# Side-chain swaps in a minibinder against a Bacillaceae transposase

Target, a transposase from Bacillaceae: MPYHKNKMAAFEAAQNGMRKVTDVYVNLQAMKHDPEFGREVKRFWEEINEAYQQVENADEVASEHQREQLSEFRETLKQYVSELNEYNDLR

Starting binder: MSAKREIFREAHFELVMAGSDPERWAEVIEKARRKLAALDDEPWTDSDKRLLDFFERKAARALNR

The predicted pose of the binder on its target:
């Protein structure tokens, strides 16, 4: 089986996971008195966890260039987790 | 949903894809500012203003103010 496609598919899944996480993150920045805020925070956690899994999967088959980008995705996810702790503090 | 919110959403994802590349960050920020300027006939909601403030803080950090 030609598995160049597995590397591309796995990396694309990580990119898609990051897009979903970043979409939720931007929604949260726009919310201040939104009754859906708690639901969106829960979704943010869910998307962060899924993105971590996709990054780990991609990292197992990543090229040298892809591995650098995946490391930066992981740093972004780490920053998002840190910011979630700030949301809890603001309660 | 506003056109401004779509601009901020796309710009933020482009920054994530740019990682730590300062030239790419500058390109993304400049493009987003041009798109926002093109929408000057739309009112700015409180939500839009919060997103602008957030976006400008990220831009200042990345470009060393």
């Amino acid at each position: 089986m030609p598995y160049h496609k597995n590397k591309m598919a796995a990396f694309e899944a990580a990119q898609n996971g990051m897009r979903k996480v970043t979409d939720v993150y931007v929604n949260l920045q726009a919310m201040k008195h939104d009754p859906e805020f708690g639901r969106e925070v829960k979704r943010f956690w869910e998307e962060i966890n899924e993105a971590y899994q996709q990054v780990e999967n991609a990292d197992e088959v990543a090229s040298e260039h892809q591995r650098e980008q995946l490391s930066e995705f992981r740093e972004t996810l780490k920053q998002y987790v840190s910011e979630l702790n700030e949301y809890n503090d603001l309660r | 949903m506003s056109a401004k919110r779509e601009i901020f959403r796309e710009a933020h994802f482009e920054l994530v894809m740019a990682g730590s590349d300062p030239e790419r960050w500058a390109e993304v920020i400049e493009k987003a500012r041009r798109k926002l300027a093109a929408l000057d006939d739309e009112p700015w909601t409180d939500s839009d203003k919060r997103l602008l403030d957030f976006f400008e803080r990220k831009a200042a950090r990345a470009l060393n103010r």

All structures and outcomes here are computed predictions, not measurements.

## Trial 1: R5F

Arg5, on the binder's first helix, only grazes target Asn27 and Ala30. In our computational screen, R5F is predicted to leave binding about unchanged, so the starting design remains the running best. The new ring rests against target Val26, Asn27 and Ala30, but extra nonpolar contact here appears to add little.

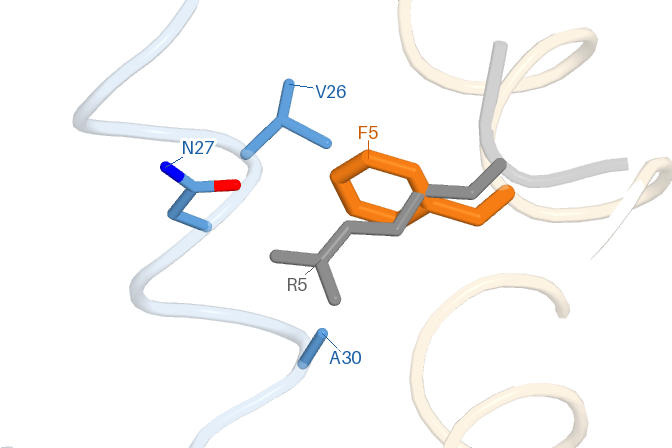
R5F, with the old side chain in gray, the new one in orange, and target Val26, Asn27 and Ala30 in blue. The close-ups each come from a single predicted structure, whose polar contacts are dashed; the text counts only contacts that most of the models share.

## Trial 2: F13L

Binder Phe13, on helix 1, lies against target Met18 and Arg19. Per the model, binding after F13L moves downward, and the swap is dropped. The variant has no reliable bound structure. Leucine is still hydrophobic, so the ring's size or flat face probably matters for covering these long target side chains.

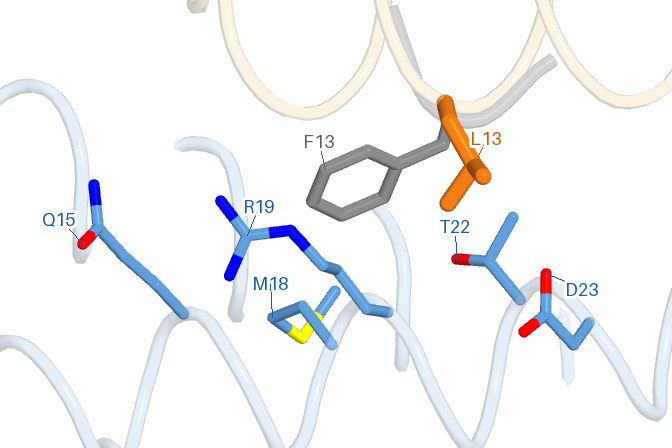
F13L beside target Gln15, Met18, Arg19, Thr22 and Asp23.

## Trial 3: R9Q

Binder Arg9, on helix 1, leans on target Asp23 and forms a salt bridge with it. The R9Q variant is predicted to bind far more tightly and becomes the running best.

Gln9 contacts target Asp23 and Val26 and hydrogen-bonds to the Asp23 backbone and to Asn27. A second salt bridge, from binder Glu10 to target Arg19, also disappears. A shorter, neutral side chain that can both donate and accept hydrogen bonds seems to suit this stretch of helix better than the charge pairs do.

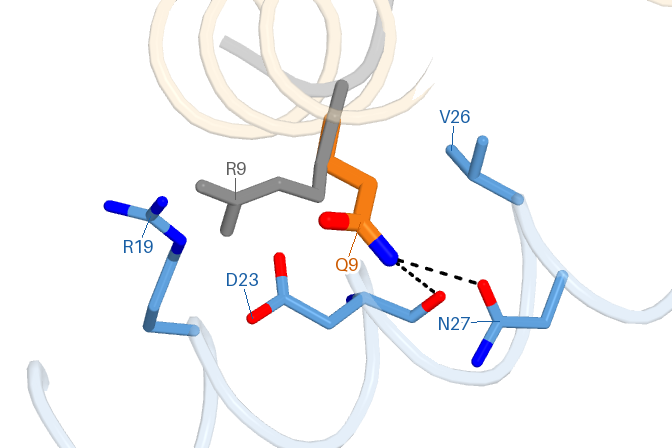
R9Q with target Arg19, Asp23, Val26 and Asn27.

## Trial 4: F8Y/H12R/V16Y/R50Q

On binder helix 1, Phe8 brushes target Val26, and Val16 meets target Phe73 and Thr76. Binder His12 sits against target Thr22, Tyr25 and Val26 and hydrogen-bonds to Tyr80. On helix 3, binder Arg50 touches target Lys32 and hydrogen-bonds to the Ala30 backbone.

The computed verdict on F8Y/H12R/V16Y/R50Q is a large loss, and the set is discarded. The model cannot place the variant with confidence. Larger side chains at binder positions 12 and 16 may crowd the interface, but no single swap can be blamed.

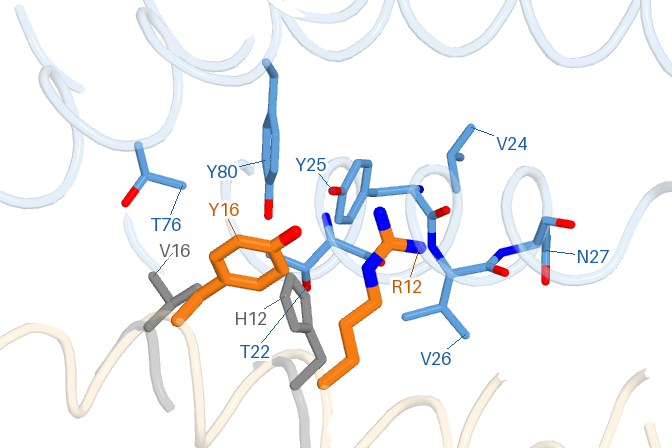
V16Y and H12R laid onto the earlier design's pose, near target Thr22, Tyr25, Val26, Thr76 and Tyr80.

## Trial 5: R5W

In the running best, binder Arg5 hydrogen-bonds to target Asn27. With R5W, the modelled interaction is severely undermined, so arginine stays. No dependable pose emerges. Since phenylalanine is tolerated here in the starting design, the trouble may be the greater bulk of the indole rather than aromatic character.

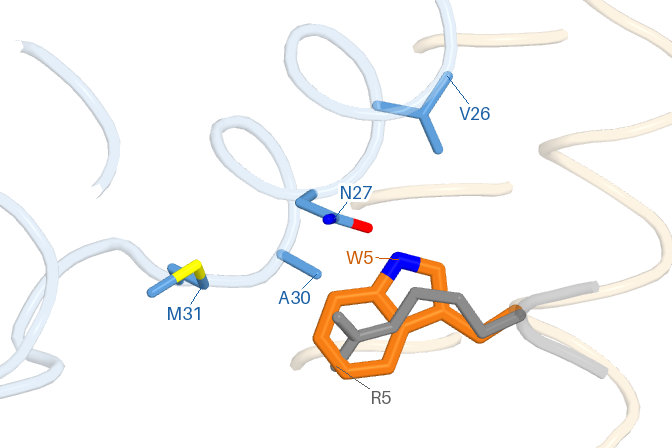
R5W next to target Val26, Asn27, Ala30 and Met31.

## Trial 6: H12Y/G19K/L51F/F54T

Binder His12 contacts target Thr22, Tyr25, Val26 and Tyr80, while Gly19, in a binder loop, just reaches target Glu72. On binder helix 3, Leu51 covers target Val26, Gln29 and Ala30, and Phe54 covers target Tyr25 and Gln29.

The predicted effect of H12Y/G19K/L51F/F54T is strongly unfavorable, and none of the swaps is kept. The bound arrangement is uncertain, so contacts cannot show which change does the harm.

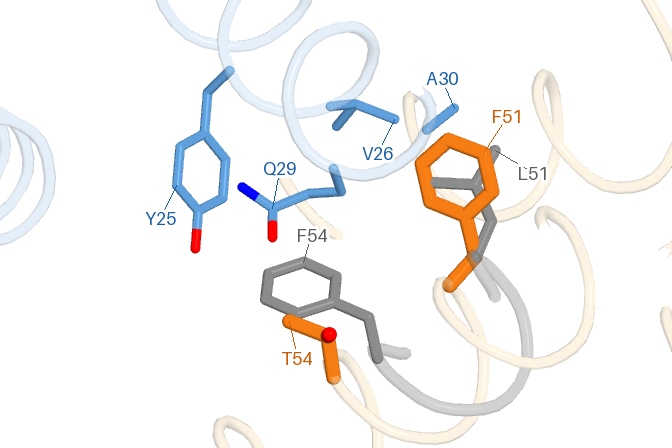
L51F and F54T facing target Tyr25, Val26, Gln29 and Ala30.

## Trial 7: F13Q

Binder Phe13 now spans target Met18, Arg19 and Thr22. In our screen, F13Q is predicted to weaken binding greatly, and phenylalanine is retained. The model finds no convincing complex. Both leucine and polar glutamine fall short, which suggests that this patch rewards a broad nonpolar surface.

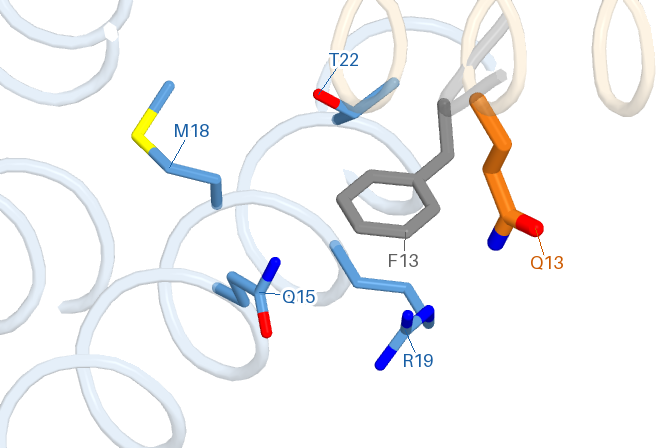
F13Q among target Gln15, Met18, Arg19 and Thr22.

## Trial 8: F54M

Binder Phe54 rests on target Tyr25 and Gln29. Per the model, binding after F54M moves neither clearly up nor down, and the running best stands. Met54 reaches the same partners, and binder Ser47 gains contact with target Ala30. A flexible hydrophobic chain can apparently stand in for this ring.

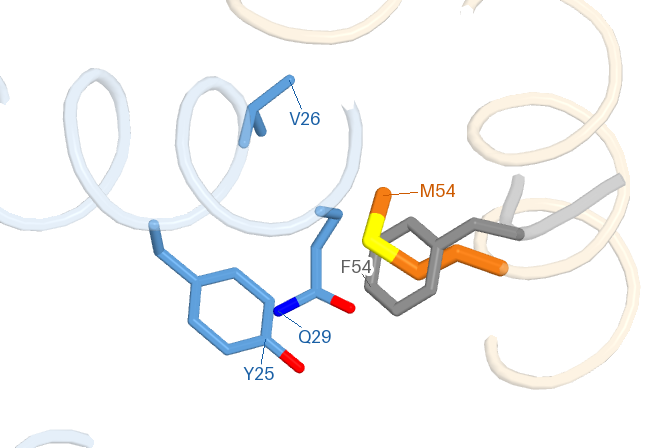
F54M alongside target Tyr25, Val26 and Gln29.

## Trial 9: F54V

Binder Phe54, still against target Tyr25 and Gln29, is swapped for a small branched residue. The F54V variant is predicted to bind more tightly and takes over as the running best.

Val54 keeps only target Gln29. Elsewhere, binder Val16 trades target Thr76 for Met18, binder Ser20 gains a hydrogen bond to target Glu72, and binder Ser47 meets target Ala30. The benefit may come from the binder settling differently rather than from valine's own contacts.

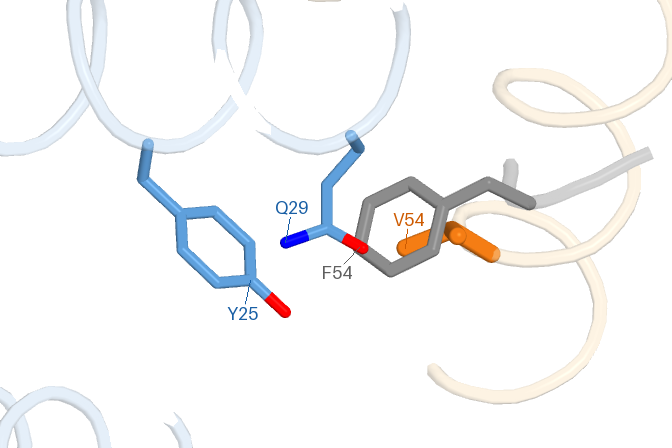
F54V with target Tyr25 and Gln29.

## Trial 10: S47K

Binder Ser47, on helix 3, sits against target Ala30 and hydrogen-bonds to its backbone. The computed verdict on S47K is a heavy loss, so serine stays. Lys47 still touches target Ala30 but lacks the hydrogen bond. Its long chain probably cannot reproduce the close approach of a small hydroxyl.

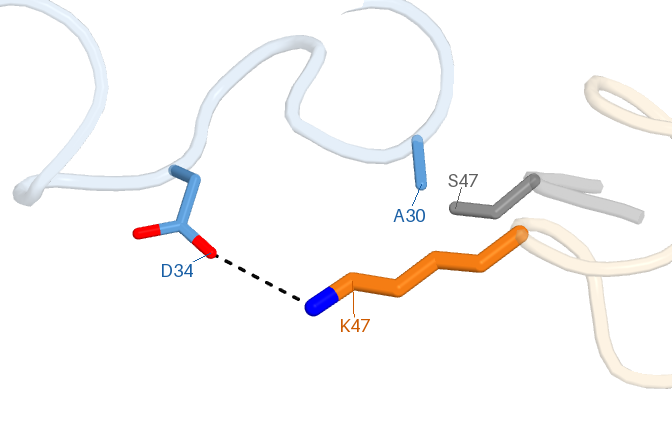
S47K near target Ala30 and Asp34.

## Trial 11: S47E

This swap puts a negative charge in place of binder Ser47 and its hydrogen bond to target Ala30. With S47E, the predicted interaction is badly undermined, and the running best is unchanged. There is no trustworthy pose to inspect. Both charges fare poorly, which points to side-chain length or the missing hydroxyl rather than the sign of the charge.

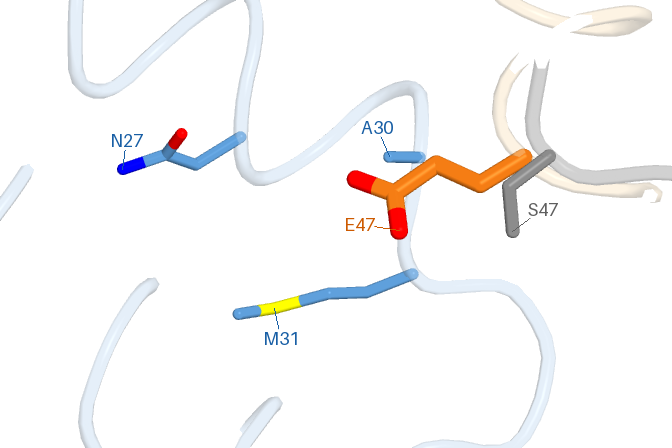
S47E laid onto the earlier design's pose, with target Asn27, Ala30 and Met31.

## Trial 12: R5L

Binder Arg5 still hydrogen-bonds to target Asn27. The predicted effect of R5L is essentially null, and the swap is not carried forward. Leu5 lies against target Val26 instead, and binder Gln9 also loses its bond to target Asn27. The added hydrophobic contact may roughly offset the lost polar ones.

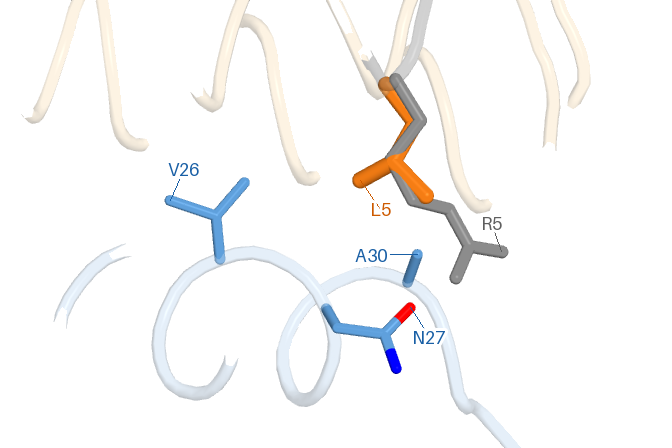
R5L beside target Val26, Asn27 and Ala30.

## Trial 13: L51G

Binder Leu51 nestles among target Val26, Gln29 and Ala30. In our screen, L51G is predicted to weaken binding sharply, so leucine is kept. The variant cannot be placed reliably. Removing the side chain likely leaves a gap at the interface, and glycine may also loosen binder helix 3.

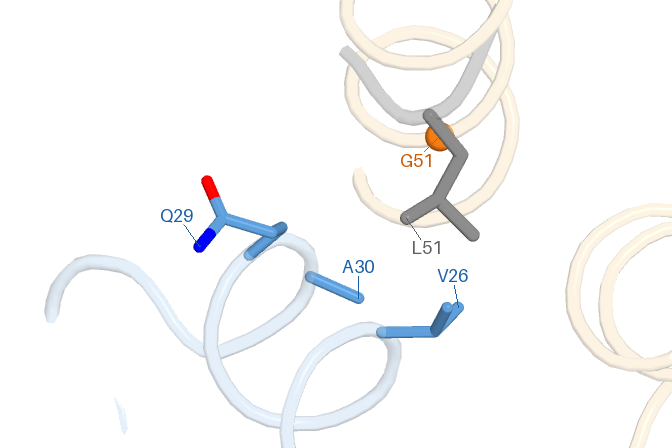
L51G opposite target Val26, Gln29 and Ala30.

## Trial 14: Q9V/M17R/S20G/R50A

Binder Gln9 hydrogen-bonds to target Asp23 and Asn27, and Met17, on binder helix 1, lies against target Gln15 and Phe73. Ser20, in a binder loop, bonds to target Glu72, while binder Arg50 engages target Ala30 and Lys32.

Per the model, binding after Q9V/M17R/S20G/R50A moves steeply downward, and the set is dropped. No well-defined complex results. Stripping several hydrogen-bonding side chains while adding charge beside target Phe73 could explain this, though the effects cannot be separated.

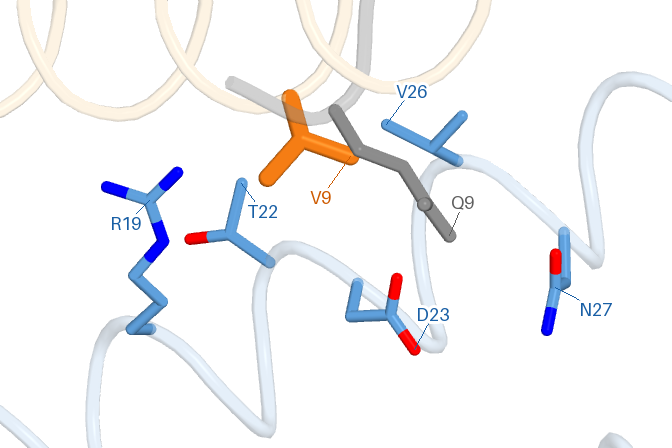
Q9V with target Arg19, Thr22, Asp23, Val26 and Asn27.

## Trial 15: K4R/H12A/E42I/V54F

Binder Lys4, on helix 1, and Glu42, in a loop, have no lasting target contact. Binder His12 now rests only on target Val26, and binder Val54 on target Gln29. The K4R/H12A/E42I/V54F variant is predicted to bind more tightly and becomes the running best.

Binder Arg4 and Ile42 likewise find no steady partner, and Ala12 skims target Thr22 and Val26. The restored Phe54 regains target Tyr25, while binder Ser47 loses its bond to target Ala30. Valine outperforms phenylalanine in trial 9, so the preference at position 54 may depend on its surroundings, such as room freed by H12A. No swap can be credited alone.

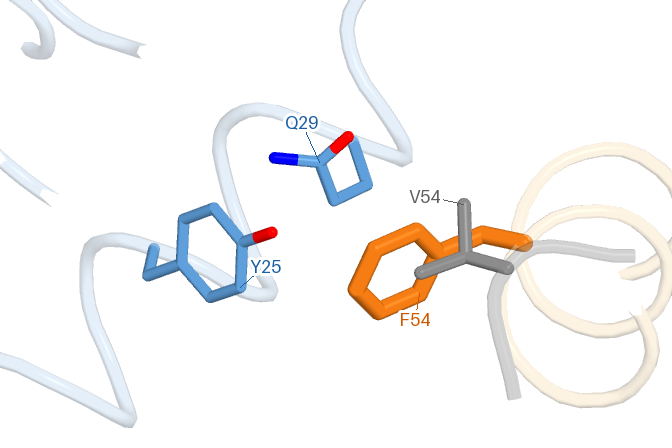
V54F against target Tyr25 and Gln29.

## Trial 16: F8Q/Q9M/S20R/F54E

Binder Phe8 and Ser20 lightly touch target Val26 and Glu72, respectively. Binder Gln9 bonds to target Asp23 and Asn27, and binder Phe54 covers target Tyr25 and Gln29. The computed verdict on F8Q/Q9M/S20R/F54E is a large loss, and the running best holds. The pose is unresolved. Losing the amide at binder position 9 and putting a carboxylate at 54 are plausible causes, but neither is tested alone.

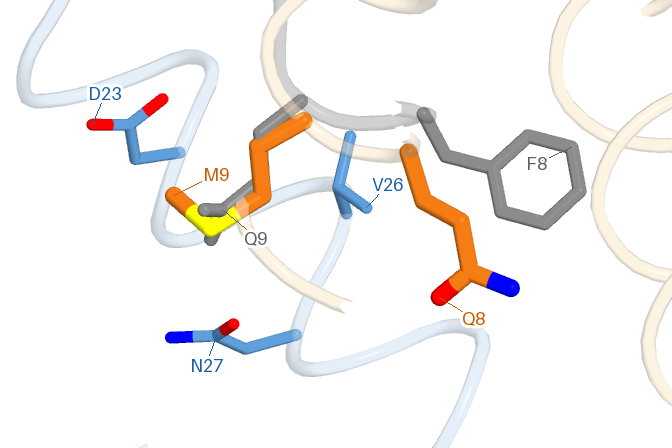
Q9M and F8Q laid onto the earlier design's pose, beside target Asp23, Val26 and Asn27.

## Trial 17: E10Y

Binder Glu10, on helix 1, has no stable target partner in the running best. The predicted effect of E10Y is about null, so glutamate stays. Tyr10 only grazes target Arg19, probably too lightly to matter.

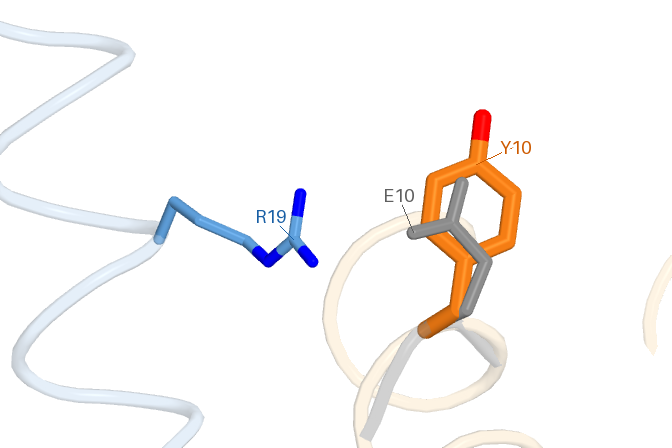
E10Y near target Arg19.

## The overall best design

The overall best comes from trial 15 and is predicted to bind far better than the start, with a confidently modelled interface. It carries K4R/R9Q/H12A/E42I, with position 54 back at phenylalanine.

Final binder: MSARREIFQEAAFELVMAGSDPERWAEVIEKARRKLAALDDIPWTDSDKRLLDFFERKAARALNR

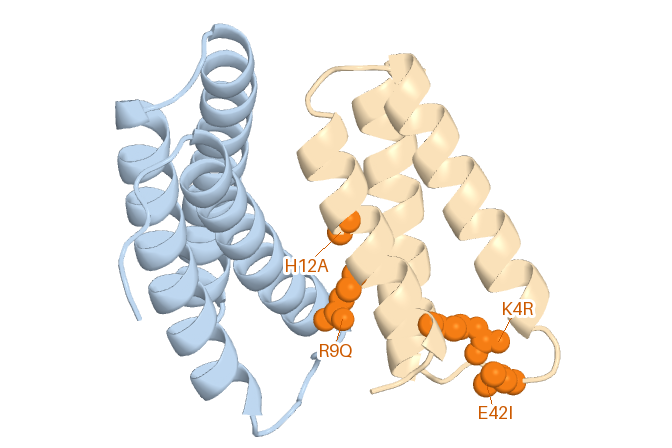
The final complex, with the target in pale blue, the binder in pale orange and side chains that differ from the start as orange spheres.

## What this target wants from a binder

On binder helix 1, the predictions favor glutamine at position 9, bonding to target Asn27 and the Asp23 backbone, and a broad aromatic side chain at 13, over target Met18 and Arg19. Binder Val16 and Met17 add hydrophobic contact around target Phe73, though neither is tested alone. Binder position 5 accepts arginine, phenylalanine or leucine, and alanine suffices at 12 in the final combination.

On binder helix 3, the predictions favor leucine at 51, against target Val26, Gln29 and Ala30, and a small residue such as serine at 47. Binder position 54, near target Tyr25 and Gln29, takes several hydrophobic side chains, and the best size may depend on context. Binder Arg50 bonds to the target's Ala30 backbone, but its own contribution is not isolated.

The swaps to avoid, according to the model, are tryptophan at binder position 5, loss of the ring at 13, long charged residues at 47 and glycine at 51.